Student: The target is imidazole glycerol phosphate synthase subunit HisF from Corynebacterium glutamicum: MGVAIRVIPCLDVDNGRVVKGVNFENLRDAGDPVELAKRYDEEGADELTFLDVTASKHGRGTMLDVVRRTADQVFIPLTVGGGVRSEEDVDQLLRAGADKVSVNTSAIARPELLSELSKRFGAQCIVLSVDARRVPEGGTPQPSGFEVTTHGGSKSAELDAIEWAKRGEELGVGEILLNSMDGDGTKNGFDLELLEKVRAAVSIPVIASGGAGKAEHFPPAVAAGANAVLAATIFHFREVTIAEVKGAIKDAGFEVRK

The starting nanobody, numbered sequentially along its chain, is: QVQLAESGGGLVQPGGSLRLSCSASGGSGRLVLMGWYRQAPGKQRELVASIGSLLPGRTNYADSVKGRFTISRDNVEKRVYLEMNNLKPEDTAVYYCNAYEGSTQYWGQGTQVTVSS

Folding the sequences together gives this model.
């Protein structure tokens, strides 16, 4: 008997609109993140993640409105990330109806933000998002061979990715969202070496992200230590369904929710 | 490229026991997940048991075999075993070894297990 593995679709939202095409039948409005969230809930998604990719800093109010409308209609846990910089940002998102908030760049700049958030809101609400890649040739060596990046994976933070995840746990975060920048967009599978190293360093849940392209990519990620798996475009374009991913994980012997 | 070879199948009476073995050779990487699947005539292939290499020795079993079958792994010899006890006619199937090297799945050729009086 084990803890059930969570399957989590991720939606990129720009000024309240879904920013990539979707291939769902019978949508009233394909750009509406609330409608897409309802469809994922109906399909058996265990959680949802919204990533606010809005370029304008005035877009926060639009995301808060999306969160409120989603929380009114969709009752699986909702994580919101993107541009989260302060206790006030987290407070606003949680009051709007988010269950968890994901923090990335601001925590790199000021790690004590993580402990402040955990103390105020509880560890269970705080997700540390880690964008990791292998240190490139000519880069600053890191003990694990993996470094943290910013700017969508294009800029090194010169910080060991495994040590950063470990520090996040020590500072009181409840969960790690581990994004493989080497794997992202490749559809060649999750980065299992990265997952295993992070799993060995932390005891809190780890969400695997980046590289999935088909249902059989998911069981090895769970075996490597993922407690949850996250994907975006392969779900949105119906290349694989939530049910197919859950089926593959269950067929490999792991527990899933219905 | 990983190659999987099963052995230990055969004919056995109800209530009897068999031990299946699978050896892995080739490949350049680590085997993250290994397991046994079975396929009875006219049925879909189903998991029997699986065992991870880096998780805390976690094993997983189909409900139909819990308490009767035991999976184990020999790290030195790169082998996986299935001890099958108290066999029943419904356990009759071709048993396949399965392994993941990274995200790539490999299958053995299968070994026939027949439980019949």
């Amino acid at each position: 008997m084990g803890v059930a593995i969570r399957v989590i679709p991720c939606l990129d939202v720009d000024n309240g609109r879904v920013v990539k095409g979707v291939n769902f039948e019978n949508l009233r409005d394909a750009g509406d993140p609330v409608e897409l969230a309802k469809r994922y809930d109906e399909e058996g998604a265990d959680e949802l993640t919204f990533l606010d990719v809005t370029a304008s800093k005035h877009g926060r109010g639009t995301m808060l409105d999306v969160v409120r409308r989603t929380a009114d209609q969709v009752f699986i846990p909702l994580t919101v990330g993107g541009g989260v910089r302060s206790e006030e940002d987290v407070d606003q998102l949680l009051r709007a109806g988010a269950d968890k908030v994901s923090v990335n760049t601001s925590a790199i700049a000021r790690p004590e933000l993580l402990s402040e958030l955990s103390k105020r809101f509880g560890a269970q609400c705080i997700v540390l998002s880690v964008d990791a890649r292998r240190v490139p040739e000519g880069g600053t060596p890191q003990p694990s061979g993996f470094e943290v990046t910013t700017h969508g994976g294009s800029k090194s933070a010169e910080l060991d990715a495994i040590e950063w995840a470990k520090r996040g746990e020590e500072l009181g975060v409840g969960e790690i969202l581990l994004n493989s920048m080497d794997g992202d967009g490749t559809k060649n599978g999750f980065d299992l070496e990265l997952l295993e190293k992070v799993r060995a360093a932390v005891s809190i849940p780890v969400i695997a992200s980046g590289g999935a392209g088909k249902a059989e990519h998911f069981p090895p990620a769970v075996a490597a230590g993922a407690n949850a798996v996250l994907a975006a475009t392969i779900f949105h374009f119906r290349e694989v369904t939530i049910a197919e991913v859950k089926g593959a994980i269950k067929d490999a012997g792991f527990e899933v929710r219905k | 490229q990983v190659q999987l070879a099963e052995s230990g199948g055969g004919l056995v009476q109800p209530g009897g026991s068999l031990r299946l073995s699978c050896s892995a050779s080739g490949g350049s990487g680590r085997l993250v997940l290994m397991g046994w699947y079975r396929q009875a005539p006219g049925k879909q292939r189903e998991l029997v048991a699986s065992i991870g290499s880096l998780l805390p020795g976690r094993t997983n079993y189909a409900d139909s075999v819990k308490g009767r079958f035991t999976i184990s792994r020999d790290n030195v010899e790169k082998r996986v075993y299935l001890e099958m006890n108290n066999l029943k006619p419904e356990d009759t199937a071709v048993y396949y070894c399965n392994a993941y090297e990274g995200s790539t799945q490999y299958w053995g050729q299968g070994t026939q297990v027949t439980v019949s009086s």

Tutor: Every structure and outcome here is a computational prediction, with no laboratory measurement behind it.

Student: Binder S103, in CDR3, rests against target H217. Is S103I predicted to enhance binding?

Tutor: No, it sharply reduces predicted binding. The mutant has no reliable placement on the target, so contacts cannot tell us why. Isoleucine may be too bulky here.

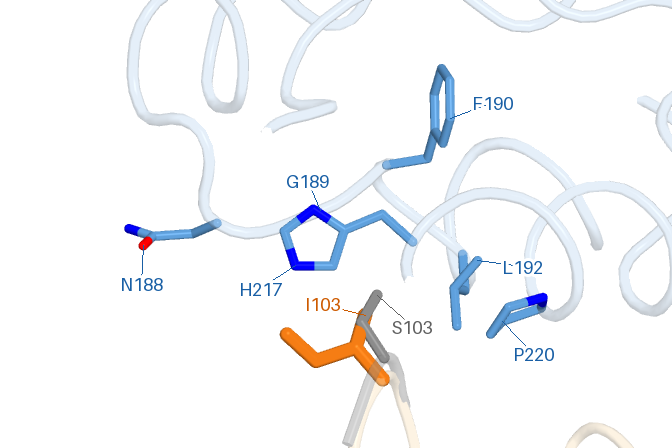
S103I near target L192, H217 and P220, with the old side chain gray, the new one orange and target residues blue. Throughout, dashed lines are the polar contacts of just the one model drawn; only those that persist from model to model count as bonds in the text.

Student: Binder R58, in CDR2, makes no lasting target contact. Would you rate R58K as positive, negative or null for predicted affinity?

Tutor: Positive, most likely, and this mutant becomes the parent. Lysine keeps the positive charge and only grazes target G2, which hardly explains the gain.

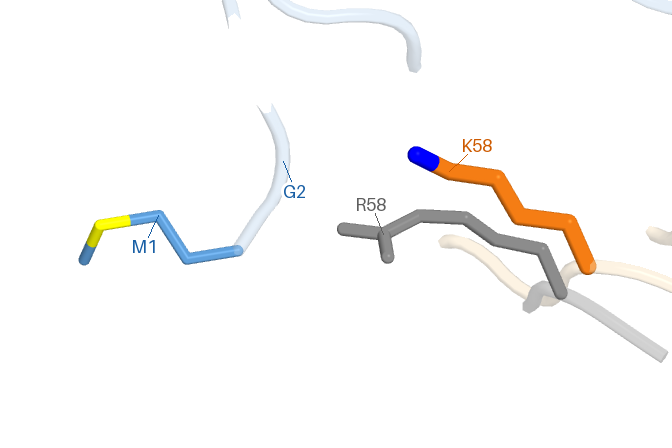
R58K beside target M1 and G2.

Student: Binder S50, in CDR2, hydrogen-bonds to the target's A252 backbone, and Y100, in CDR3, lies against target P220. Would S50D+Y100K hurt how the binder sticks?

Tutor: Yes, it's predicted to hurt badly, and no dependable bound arrangement emerges. Both mutations bring charge to uncharged partners, which may be costly, but their effects can't be separated.

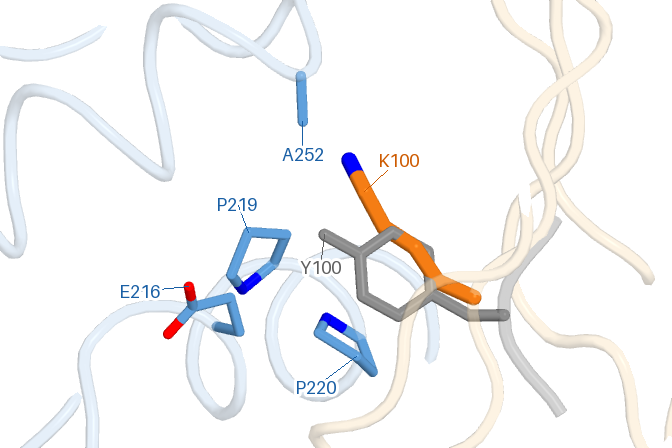
Y100K laid onto the parent's pose, near target E216, P219, P220 and A252.

Student: Binder G52, in CDR2, has no stable contact, and Q105, in CDR3, brushes target E216. Is G52A+Q105K expected to hold on as well as the parent?

Tutor: Yes, and even better in the prediction, so both mutations carry forward. A52 now meets target A223, while K105 still only brushes E216. The added methyl may fill a small gap against the helix, though neither mutation is tested alone.

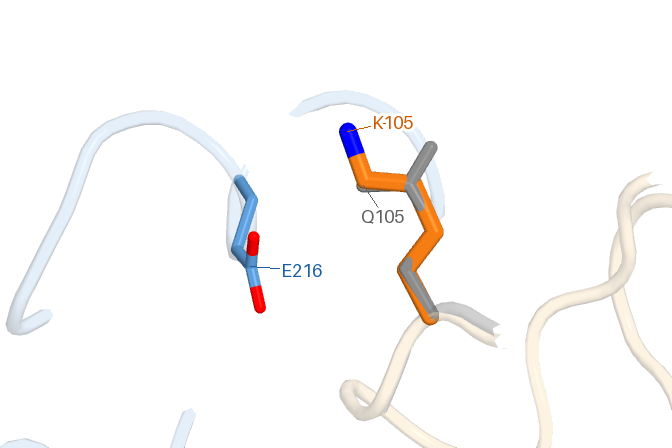
Q105K beside target E216.

Student: Binder L54, in CDR2, touches target R199 and A224. In CDR3, E101 has no lasting contact and G102 skims target L192 and P220. True or false: L54I+E101D+G102Q strengthens predicted binding.

Tutor: True, modelled binding improves, and this is the new parent. Q102 lies along target N188, G189, F190 and L192, hydrogen-bonding to the G189 and F190 backbone. I54 keeps the A224 contact, D101 grazes L192 and P220, and the binder's S103 backbone gains a hydrogen bond to target H217. Glutamine's long, amide-tipped side chain plausibly suits the loop's accessible backbone, but the gain belongs to the mutations together.

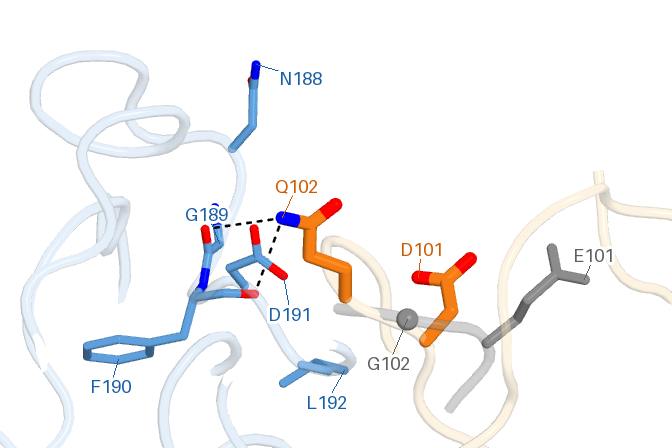
G102Q+E101D beside target residues N188 through L192.

Student: Binder L33, in CDR1, nestles against target P219, A223 and F254, and binder A52 also meets A223. Would L33D+A52G hurt binding?

Tutor: Yes, it's predicted to hurt severely, leaving no trustworthy pose. Aspartate probably pays heavily for shedding water on this nonpolar patch, and glycine removes a neighboring methyl contact.

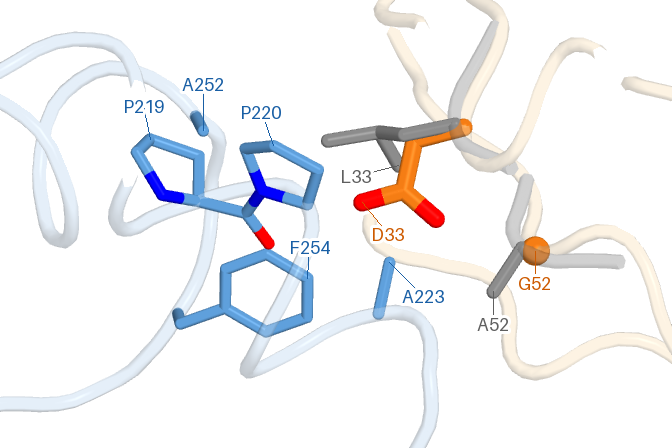
L33D+A52G laid onto the parent's pose, near target P219, A223 and F254.

Student: Binder S53, in CDR2, hydrogen-bonds to target E196. Should S53P still hold on as well as before?

Tutor: No, it's predicted to hold on less well. P53 only skims E196, binder V32 loses target P220, and binder S50 loses its bond to target A252. Proline has no hydroxyl to offer the glutamate, and its ring may also reshape CDR2.

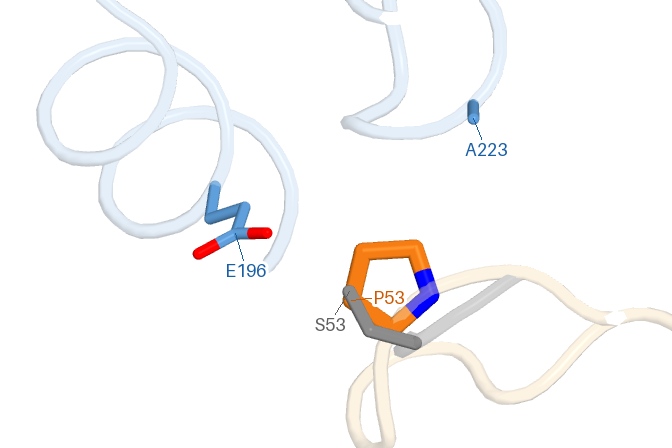
S53P near target E196 and A223.

Student: Binder R30, in CDR1, forms a salt bridge with target E196, Q102 bonds to the target loop at G189 and F190, and K105 grazes target E216. True or false: R30T+Q102G+K105Q strengthens predicted binding.

Tutor: False; computed binding gets much weaker, and the binder's position becomes uncertain. Threonine lacks the charge for the salt bridge and glycine has no side chain to reach the loop, so either loss could contribute.

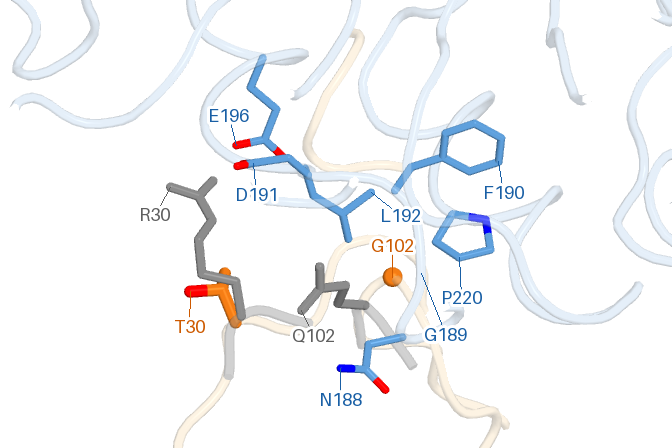
Q102G+R30T laid onto the parent's pose, near target G189, F190, L192 and E196.

Student: Binder L33 touches target P219, A223 and F254, with binder A52 also against A223. Is L33Y+A52M predicted to enhance binding?

Tutor: No, it reduces predicted binding. Both new side chains contact A223 and F254, and Y33 also meets target A252 and bonds to its backbone. However, position 33 loses P219, and binder S50 loses its own bond to A252. The larger pair may displace a fit that suits smaller residues.

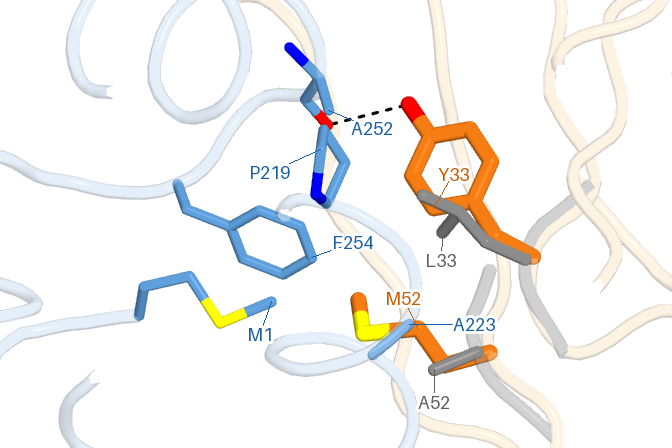
L33Y+A52M near target P219, A223, A252 and F254.

Student: Binder L33 sits on that same patch, I54 touches target A224, and T104, in CDR3, skims target E216. How would you rate L33V+I54V+T104I for predicted affinity?

Tutor: Strongly negative, most likely. No convincing complex forms. The valines stay hydrophobic but may be too short to reach their partners, and T104I could contribute too.

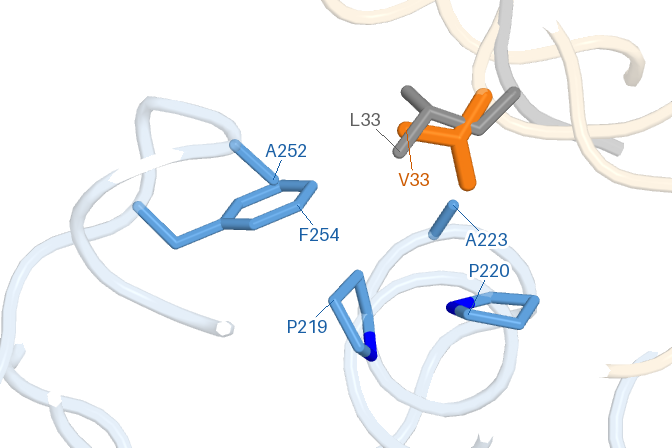
L33V laid onto the parent's pose, near target P219, A223 and F254.

Student: Binder R30 pairs with target E196, S50 bonds to target A252, and I54 rests on target A224. Would R30E+S50K+I54P hurt how the binder sticks?

Tutor: Yes, it's predicted to hurt greatly, with no settled pose to inspect. Glutamate may repel E196, lysine may crowd the serine's site, and proline may distort CDR2.

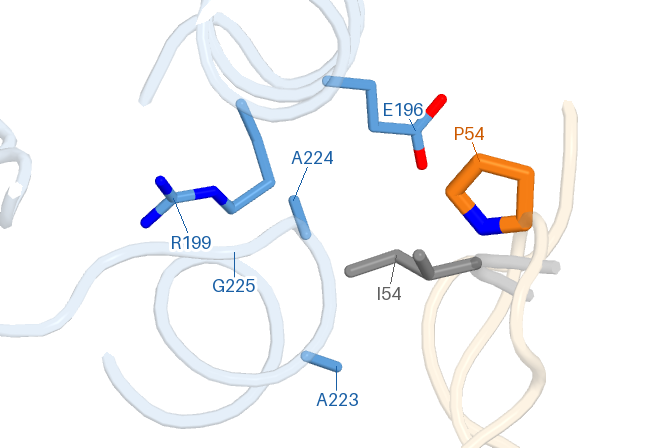
I54P laid onto the parent's pose, near target E196, R199 and A224.

Student: Binder L33 contacts target P219, A223 and F254, and I54 contacts target A224. Is L33F+I54T expected to hold on as well as the parent?

Tutor: No, its predicted hold is far weaker. F33 trades P219 for target A252, and T54 meets target E196 instead of A224. Binder S50 and S53 lose their hydrogen bonds, and Q102 no longer lies against target F190. As with tyrosine, a ring at 33 may shift the interface, though neither aromatic is tested alone.

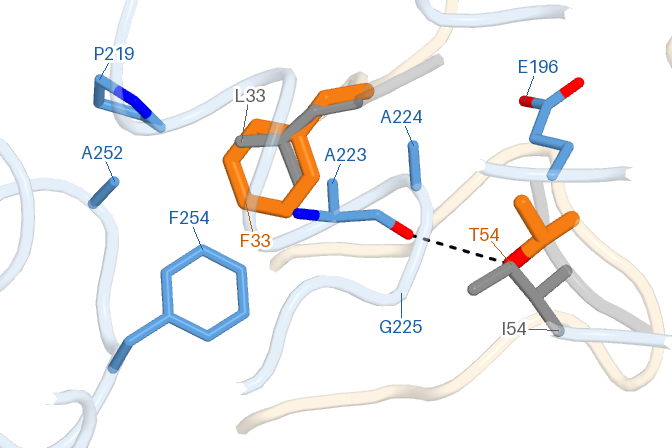
L33F+I54T near target E196, A223, A224, A252 and F254.

Student: Binder S53 bonds to target E196, while D101 lightly touches target L192 and P220. True or false: S53R+D101V strengthens predicted binding.

Tutor: False; modelled binding gets far weaker. R53 makes a salt bridge to E196 and binder V32 gains target A223, but V101 has no stable contact. Binder L33 loses target P219, and Q102 loses target G189, hydrogen bond included. The new charge pair apparently cannot offset a poorer fit elsewhere.

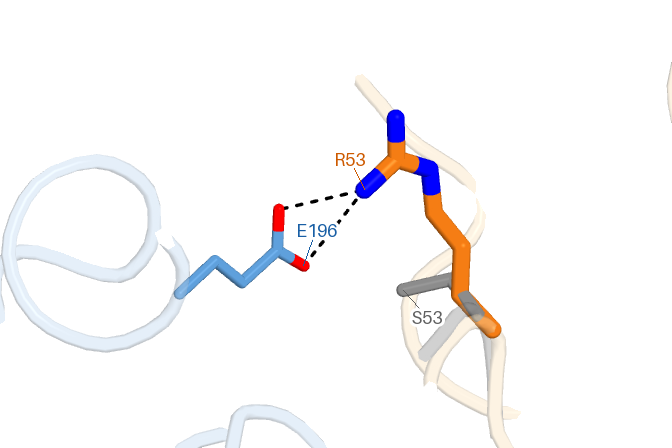
S53R beside target E196.

Student: In CDR1, binder R30 pairs with target E196 and V32 touches target L192 and P220, while Q102 bonds to the target loop. Is R30F+V32F+Q102N predicted to enhance binding?

Tutor: No, it greatly reduces predicted binding. F30 finds no lasting partner, F32 touches L192 and E196, and N102 keeps only L192. Asparagine is a carbon shorter than glutamine and may fall short of the loop backbone, but the salt bridge disappears too, so the cause may be shared.

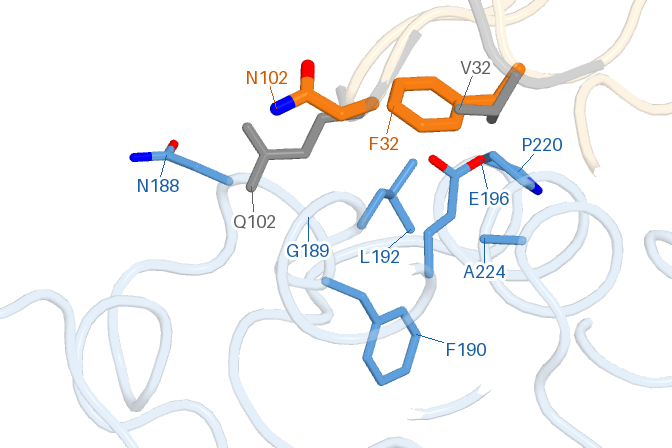
Q102N+V32F near target G189, F190, L192, E196 and P220.

Student: Binder S50 bonds to the target's A252 backbone, and D101 grazes target L192 and P220. Is S50I+D101Y positive, negative or null for predicted affinity?

Tutor: Very negative, most likely. I50 touches target A252 and F254 without the hydrogen bond, and Y101 has no steady partner. Binder L33 loses target P219, and Q102 loses its bond to target G189. Gains elsewhere, including a bond from binder N60 to the target's G253 backbone, seem too little to compensate.

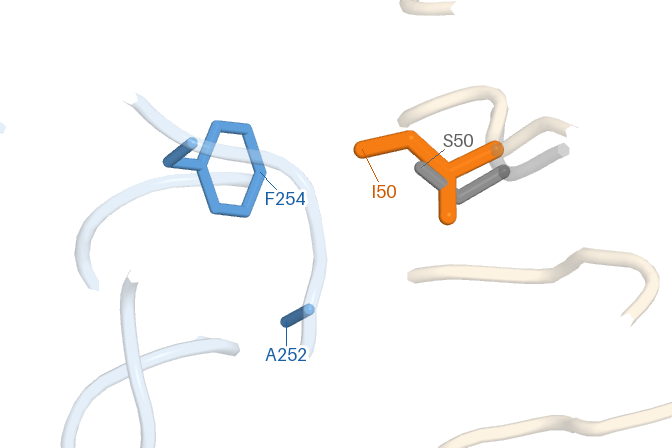
S50I beside target A252 and F254.

Student: Binder V32 touches target L192 and P220, S53 bonds to target E196, and Y100 covers target P219 and P220. Would V32I+S53Y+Y100N hurt binding?

Tutor: Yes, it's predicted to hurt a great deal. I32 keeps valine's partners, but Y53 loses E196 and N100 only skims P219. Binder A52 and Q102 also lose target A223 and G189, respectively. Asparagine probably cannot replace a broad ring against the prolines, and tyrosine may fit poorly at 53.

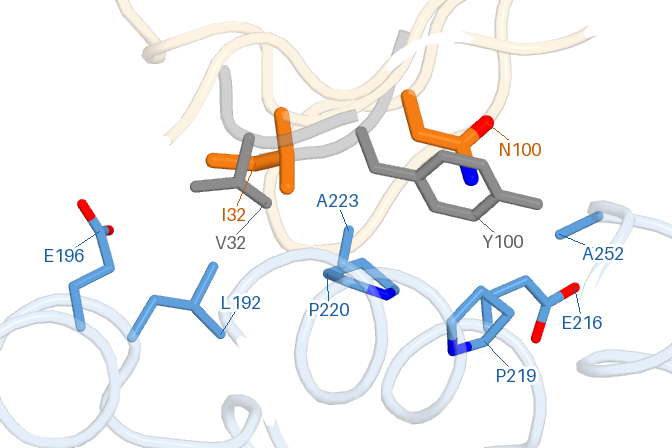
V32I+Y100N near target L192, P219 and P220.

Student: Binder A52 and I54 meet target A223 and A224, respectively, and the S103 backbone bonds to target H217. Should A52G+I54P+S103L hold on as well as before?

Tutor: No, it's expected to hold on far less well. L103 reaches target G189, L192, H217 and P220, but G52 and P54 lose steady contact. Binder L33 loses target P219, while S53 and Q102 lose their bonds to target E196 and G189. A loosened CDR2 and extra bulk at 103 may both contribute.

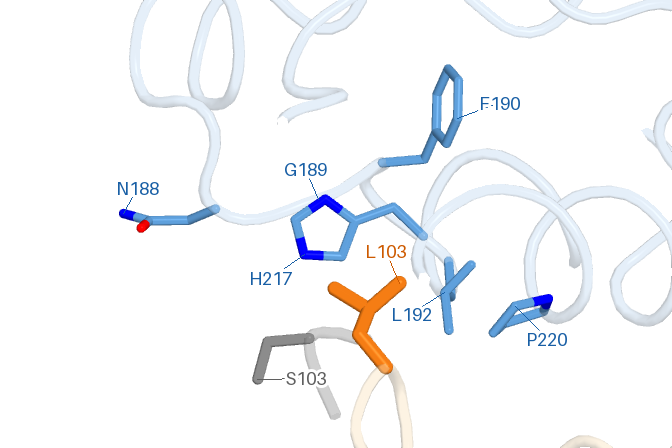
S103L near target G189, L192, H217 and P220.

Student: Which design comes out best overall?

Tutor: The parent carrying G52A+L54I+R58K+E101D+G102Q+Q105K has a confidently modelled interface and is predicted to bind far better than the start. Its sequence is: QVQLAESGGGLVQPGGSLRLSCSASGGSGRLVLMGWYRQAPGKQRELVASIASILPGKTNYADSVKGRFTISRDNVEKRVYLEMNNLKPEDTAVYYCNAYDQSTKYWGQGTQVTVSS

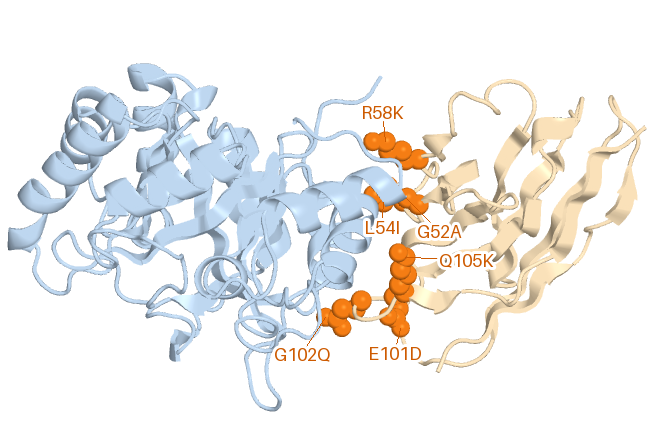
The whole final complex, with the target pale blue, the binder pale orange and side chains that differ from the start as orange spheres.

Student: What does this target want from a binder?

Tutor: The predictions favor closely fitted nonpolar side chains on the target surface formed by L192, P219, P220, A223, A224 and F254. The binder supplies valine at 32, leucine at 33, a small alanine at 52, isoleucine at 54 and a tyrosine ring at 100.

Around that patch, they favor polar groups with suitable reach. Binder R30 and S53 offer a positive charge and a hydroxyl to target E196, S50 bonds to the target's A252 backbone, and Q102 reaches the target backbone at G189 and F190. Binder framework residues Y37 and N60 meet target D251 and G253, though alternatives there are untested.

The predictions most directly disfavor isoleucine at 103 and proline at 53. Less certainly, because the mutations come in groups, they disfavor charge or a change of size at 33, larger residues at 50, 53 or 103, proline at 54, and giving up R30, Y100 or Q102. New contacts that come at the expense of this arrangement go with weaker predicted binding.